The target is a single domain-containing protein from Drosophila willistoni, possibly just one domain of it: MAEINYEIFADSDYPNQCVLRTPERGVNVVIDNGQSRRHPSKCSEIVCGRNGWALVYSCNPRSPPDGCEFTDYINFNASYPKCCKRALKCNDVKSNDS

The starting design is a minibinder of 64 residues: QLNPRMRMKPANEEEGYRQMREWRERFLRELEKRGPSPESEKFLEDFDYLLELLERRFRKMKNQ

Co-folded model of the target and the binder:
Amino acid sequence: MAEINYEIFADSDYPNQCVLRTPERGVNVVIDNGQSRRHPSKCSEIVCGRNGWALVYSCNPRSPPDGCEFTDYINFNASYPKCCKRALKCNDVKSNDS
Amino acid sequence: QLNPRMRMKPANEEEGYRQMREWRERFLRELEKRGPSPESEKFLEDFDYLLELLERRFRKMKNQ
């Protein structure tokens, strides 16, 4: 499931919309009131409300099981939350590392 | 000025909705101590709009 934050993305040039900006592009994504969109560069979804207020859904910030670590995203380009799945690399066999 | 910060880590969207409602109730109690203002009423309207959107999302999931 998700971490949910309540954040503001207001921009006076885009009333009643949620605006995501980057330094490189300026306006990157504009979301209409009542709509949702995938974040352009994160496995996250933005649910846009009124006056630029939004709910920001992100992947569950969980730790890997003992003896394991998270590696690459399995399907990063999928829709949220399917993009949240990450591969595990586990130390289930002792190796002869130098 | 009202500058509430809300960050939640609910197990599912229904719990997220319930946590938002609980946060709203705490916020409303603080407003009663300070008295309502145009800014706080607008904030609640915008917050309630999102609360309704979240409710619609989890109800759609439960009906599938």

The site lies mostly on the target's strands. A loop near the binder's N terminus runs along target E3 to Y6, making backbone hydrogen bonds. The binder's second helix covers a largely hydrophobic face formed by target Y6, V47, G49, W53, A54 and L55, with polar N33, E45, R50 and N51 nearby. Its first helix reaches target L55 and Y57.

All structures and binding effects here are computed predictions, not measurements. Each mutant is compared with the parent sequence, meaning the best design so far.

## Mutant 1: L50->F

Problem: Going by the predictions, should L50->F be avoided?

Solution: Not necessarily; it is predicted to be neutral. In the second helix, binder L50 rests against target Y6, V47, G49, W53, A54 and L55. Phenylalanine keeps these partners and adds target C48, while binder Y49 loses its packing against target N33. The patch seems to accept a larger hydrophobic group without rewarding it. L50 stays.

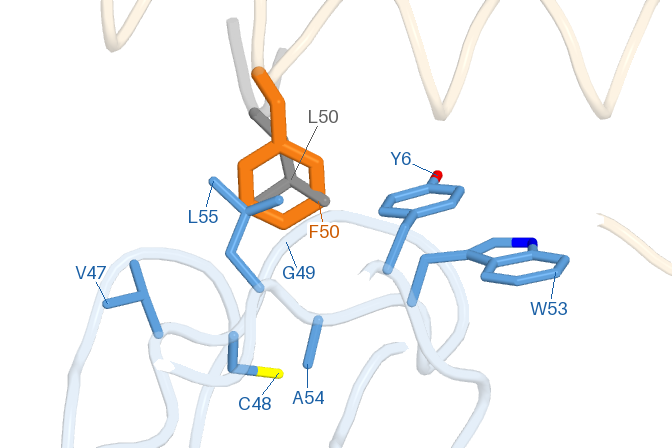
L50->F among target Y6, V47, C48, W53 and L55, with the old side chain gray, the new one orange and target residues blue. Dashes in these pictures mark polar contacts in a single prediction; the text goes by what most predictions agree on, which may be fewer bonds.

## Mutant 2: M8->I

Problem: Where does M8->I stand relative to the parent sequence in predicted binding?

Solution: It is predicted to come out ahead. Both residues at this loop position lie against target I4 and share a backbone hydrogen bond with it, so the contacts alone do not explain the gain. Beta-branched isoleucine may better suit the extended shape needed beside a strand. The change is carried forward.

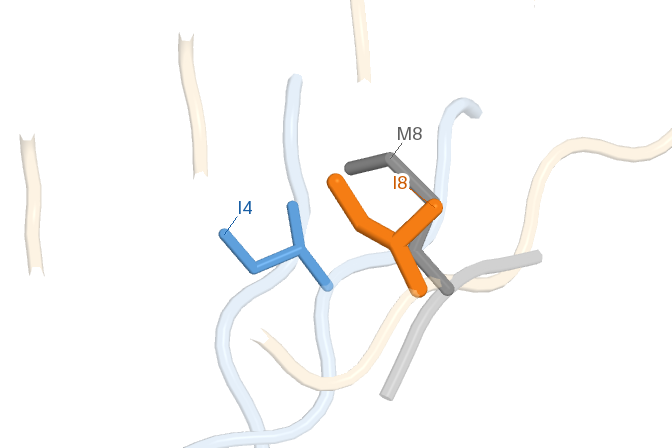
M8->I beside target I4.

## Mutant 3: L54->A

Problem: If the binder carries L54->A, does its modelled binding get stronger?

Solution: Yes, it is expected to strengthen. Binder L54, in the second helix, presses on target L55, whereas alanine only grazes target L55 and Y57. Binder M20 gains contact with target I4, though binder F43 and D46 lose packing against target W53, and D46 against N51. Removing bulk may let the helices settle differently on the site. The change joins the parent sequence.

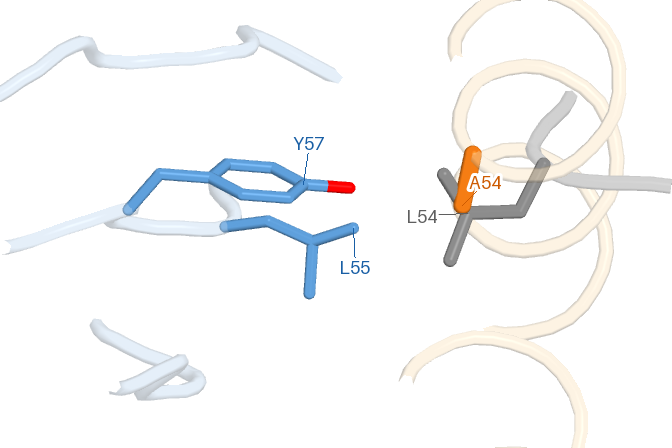
L54->A near target L55 and Y57.

## Mutant 4: K42->L

Problem: What does K42->L do to the binder's predicted affinity?

Solution: Nothing meaningful; predicted affinity holds steady. Lysine and leucine at this second-helix position both just brush target N51, so the new hydrophobic group probably has little to bury against. Binder L50 picks up contact with target V47, to no evident benefit. K42 stays.

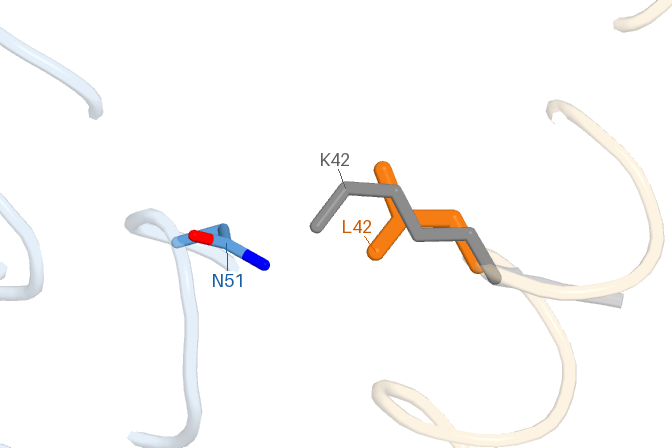
K42->L near target N51.

## Mutant 5: D46->Y

Problem: Do the predictions argue against D46->Y?

Solution: Not really; computed binding is about the same. Binder D46, in the second helix, hydrogen-bonds to target N51. Tyrosine keeps that bond and adds packing against target N51 and W53. Among other shifts, binder M6 loses its backbone hydrogen bond with target Y6, so gains and losses may cancel. The parent sequence is unchanged.

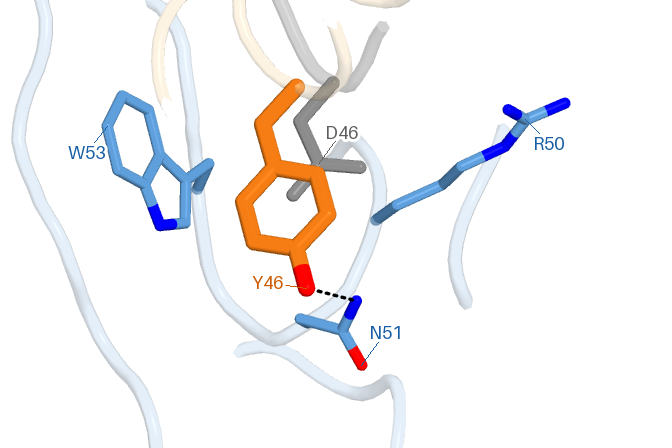
D46->Y with target R50, N51 and W53.

## Mutant 6: M20->R and E45->Y

Problem: How does a binder with M20->R and E45->Y compare with the parent sequence in modelled binding?

Solution: It is predicted to fall far behind. In the parent sequence, M20 of the first helix sits against target I4 and L55, while binder E45 of the second helix has no lasting partner on the target. The mutant cannot be placed reliably, so its contacts are unknown. A charge forced against hydrophobic residues is a plausible cause, but neither change is tested alone. Both are dropped.

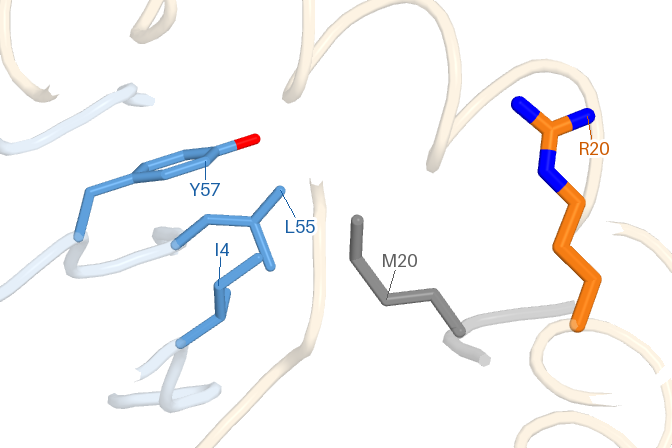
M20->R with target I4, L55 and Y57, the mutant laid onto the earlier design's pose.

## Mutant 7: D46->T

Problem: With D46->T, is the binder expected to hold the target more tightly?

Solution: No, predicted binding stays about the same. Threonine gives up the hydrogen bond to target N51 and leans on target W53 instead. Binder L50 gains contact with target V47, while binder Y49 loses its hydrogen bond to target N33. This looks like an even trade of polar for nonpolar contact, and it is not kept.

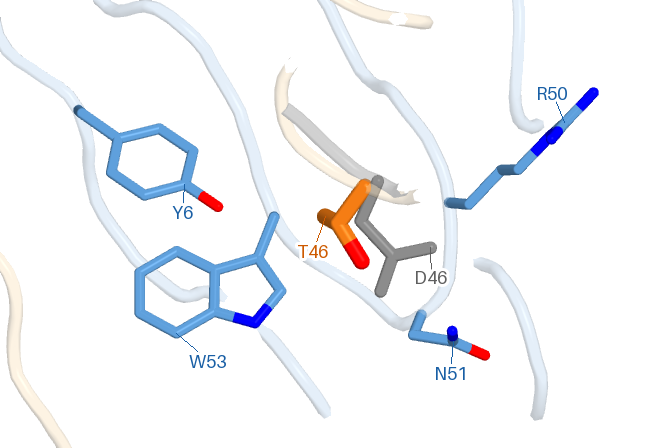
D46->T with target Y6, R50, N51 and W53.

## Mutant 8: E13->H

Problem: How does E13->H affect computed affinity?

Solution: It lowers the computed affinity. Glutamate and histidine both lie against target Y57 from the first helix, so the local contact does not explain the drop. In the loop, binder R7 loses packing against target E3, and binder K9 against target P61. The altered shape or charge may disturb how the loop sits. E13 stays.

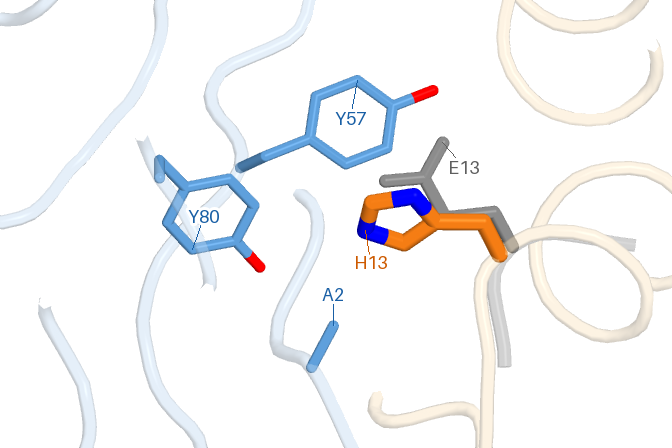
E13->H with target A2, Y57 and Y80.

## Mutant 9: A11->G

Problem: Is A11->G a change to avoid, according to the predictions?

Solution: Yes, predicted binding drops. Binder A11, in the loop, hardly reaches target M1, and glycine only skims target P81. The loop's pairing slips, however: the backbone hydrogen bond of binder M6 moves from target Y6 to I4, and binder I8 gains one with target A2. Glycine's flexibility may allow this different register. A11 stays.

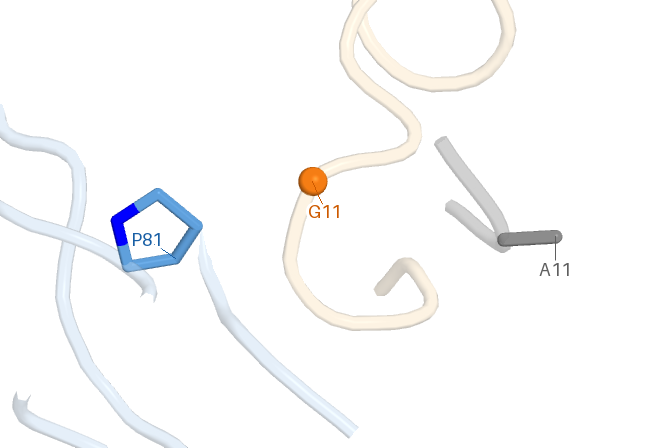
A11->G near target P81, with the old binder laid onto the new pose.

## Mutant 10: K9->Y and D46->N

Problem: Where do K9->Y and D46->N together place the binder in predicted binding?

Solution: The prediction puts it ahead of the parent sequence. In the loop, tyrosine keeps lysine's contact with target P61 and also lies against target E3. In the second helix, asparagine preserves the hydrogen bond to target N51 and adds packing against target W53. Elsewhere, binder F43 regains target W53, and a backbone hydrogen bond to target Y6 forms at binder P4 as the one at M6 is lost.

A broad ring in the loop and an uncharged amide beside tryptophan could each help, but their effects are not separated. Both changes are carried forward.

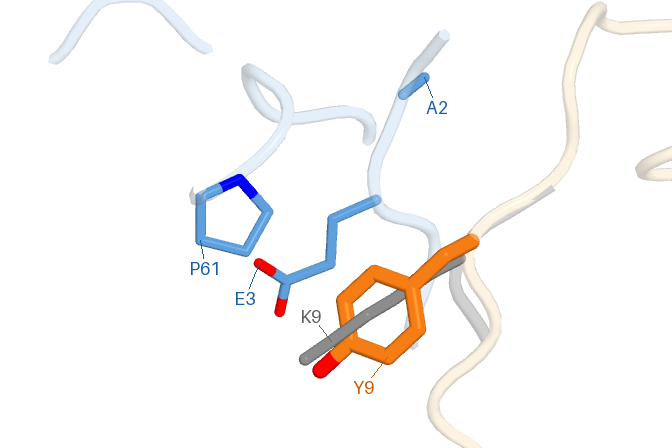
K9->Y with target A2, E3 and P61.

## Mutant 11: I8->K

Problem: If the binder carries I8->K, is stronger binding predicted?

Solution: No, it is predicted to weaken greatly instead. Binder I8 holds target I4 through both packing and a backbone hydrogen bond, whereas lysine finds no stable partner. The binder shifts on the target, and its P4 and M6 lose their contacts with target Y6. A flexible, charged side chain apparently cannot anchor the loop as isoleucine or methionine does. I8 stays.

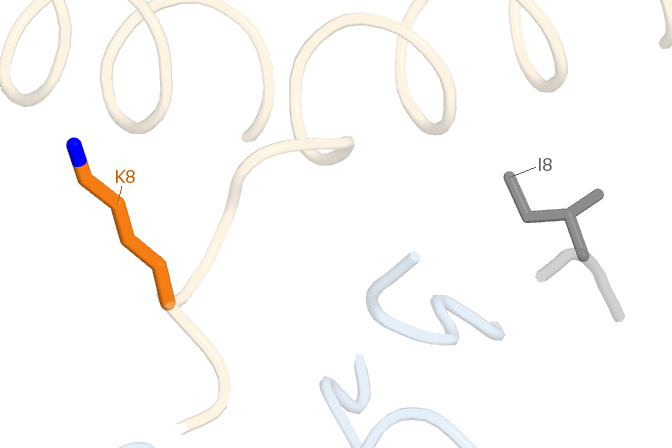
I8->K with the old binder laid onto the new pose and no target residue close enough to draw.

## Mutant 12: R5->K and R7->K

Problem: What do R5->K and R7->K together do to modelled affinity?

Solution: Very little; modelled affinity holds. At loop position 5, either residue only grazes target Y6. At position 7, lysine still lies against target E3 but lacks arginine's salt bridge, which suggests that the bridge contributes little. Neither change is kept.

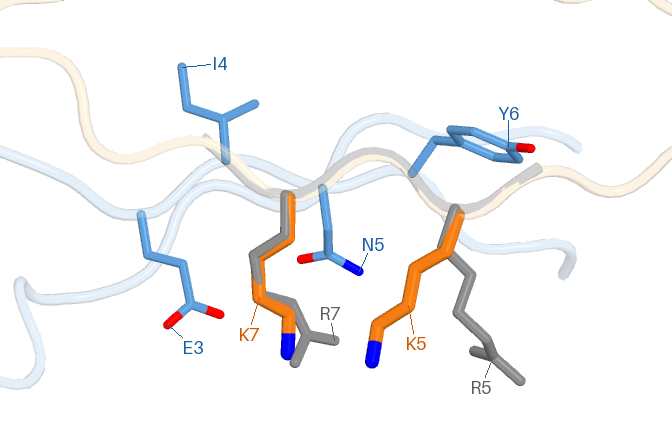
R5->K and R7->K along target E3, I4, N5 and Y6.

## Mutant 13: R7->K

Problem: Do the predictions warn against R7->K alone?

Solution: No, its predicted effect is neutral. Again the packing against target E3 survives and the salt bridge goes. Water competes well for charged groups, which may be why this ion pair is dispensable. The parent sequence keeps R7.

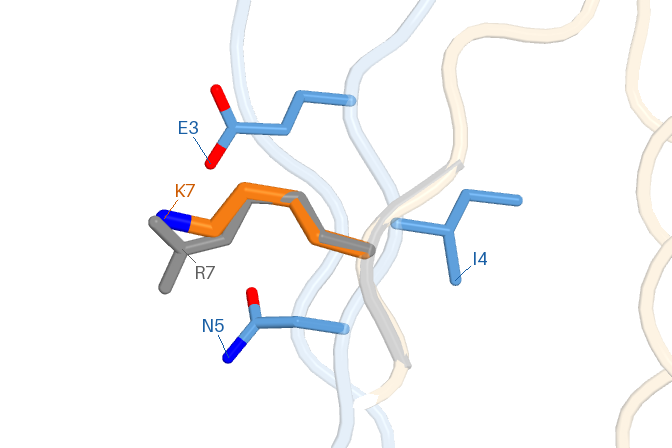
R7->K beside target E3, I4 and N5.

## Mutant 14: R5->K

Problem: Where does R5->K alone stand in computed binding?

Solution: It is predicted to be level with the parent sequence. Both side chains are positive and make only glancing contact with target Y6. With each single change neutral, the double mutant is unlikely to hide opposing effects. R5 stays.

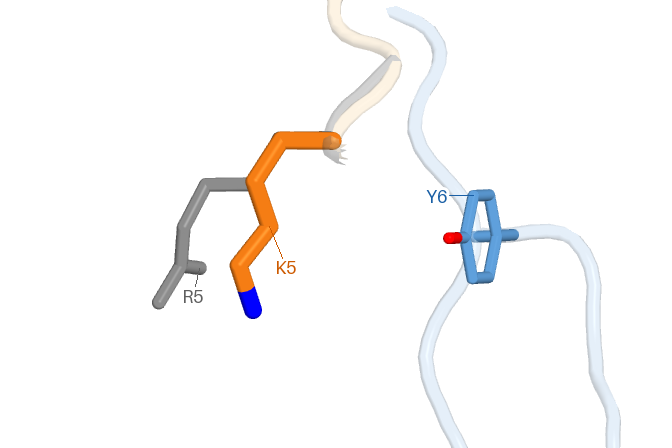
R5->K near target Y6.

## Mutant 15: E55->R

Problem: Is a binder carrying E55->R expected to bind more strongly?

Solution: No, predicted binding is much the same. Neither residue at this second-helix position keeps in touch with the target, which probably explains why even a charge reversal is tolerated. E55 stays.

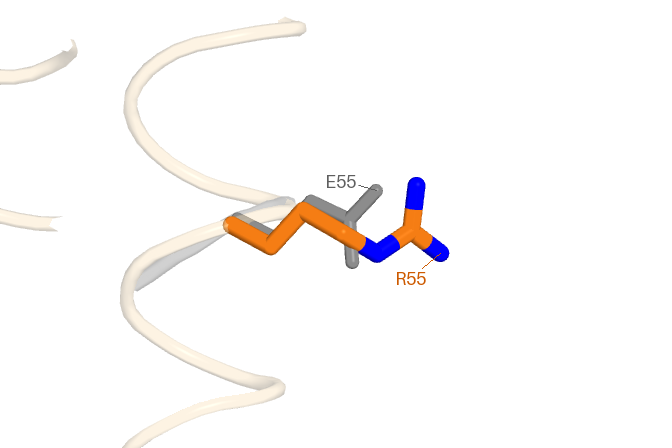
E55->R, with no target residue near enough to show.

## Mutant 16: E13->L and L50->E

Problem: What happens to predicted affinity with E13->L and L50->E?

Solution: Predicted affinity falls sharply. Leucine at binder position 13 keeps the contact with target Y57. Binder L50 rests on target W53, A54 and L55; glutamate loses W53, adds target Y6 and G49, and hydrogen-bonds to the G49 backbone. Binder P4 also loses its hydrogen bond to target Y6.

Burying a charge where leucine and phenylalanine both fit is probably costly. Yet histidine at position 13 is also unfavorable, so either change could contribute. Both are dropped.

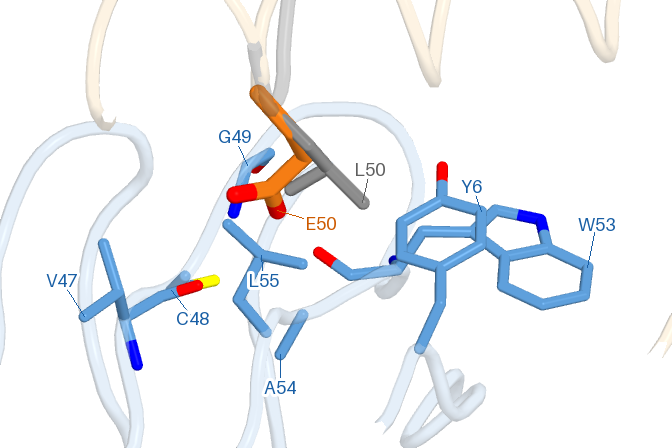
L50->E among target Y6, V47, G49, W53, A54 and L55.

## The resulting design

The best design overall is mutant 10, which carries M8->I, K9->Y, D46->N and L54->A: QLNPRMRIYPANEEEGYRQMREWRERFLRELEKRGPSPESEKFLENFDYLLELAERRFRKMKNQ

It is predicted to bind far better than the starting design, and its interface is modelled with confidence.

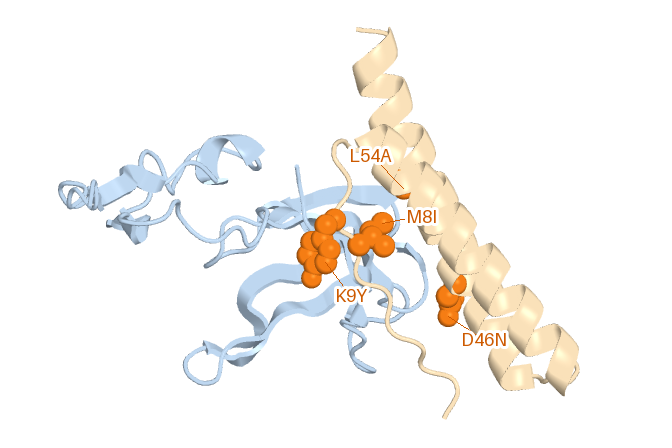
The whole final complex, with the target pale blue, the binder pale orange and side chains that differ from the start as orange spheres.

## What this target wants

The predictions favor a binder loop paired along target A2 to Y6 and anchored by a hydrophobic residue at position 8 against target I4. Isoleucine does better there than methionine, and lysine does far worse. Alanine is preferred to glycine at binder position 11, perhaps because it holds the register, and glutamate to histidine at position 13.

On the helices, they favor leucine or phenylalanine at binder position 50, over target W53, A54 and L55, and small alanine over leucine at binder position 54. Binder N46, by target N51 and W53, is favored together with Y9, by target E3 and P61. Binder F43, F47 and Y49 supply aromatic contacts, and binder R57 forms a salt bridge with target E45, though these positions are untested.

The changes tried at binder positions 5, 7, 42 and 55 make little predicted difference. The main thing to avoid is charge at hydrophobic binder positions 8, 20 and 50: every large predicted loss includes such a change, although only at position 8 is it tested alone.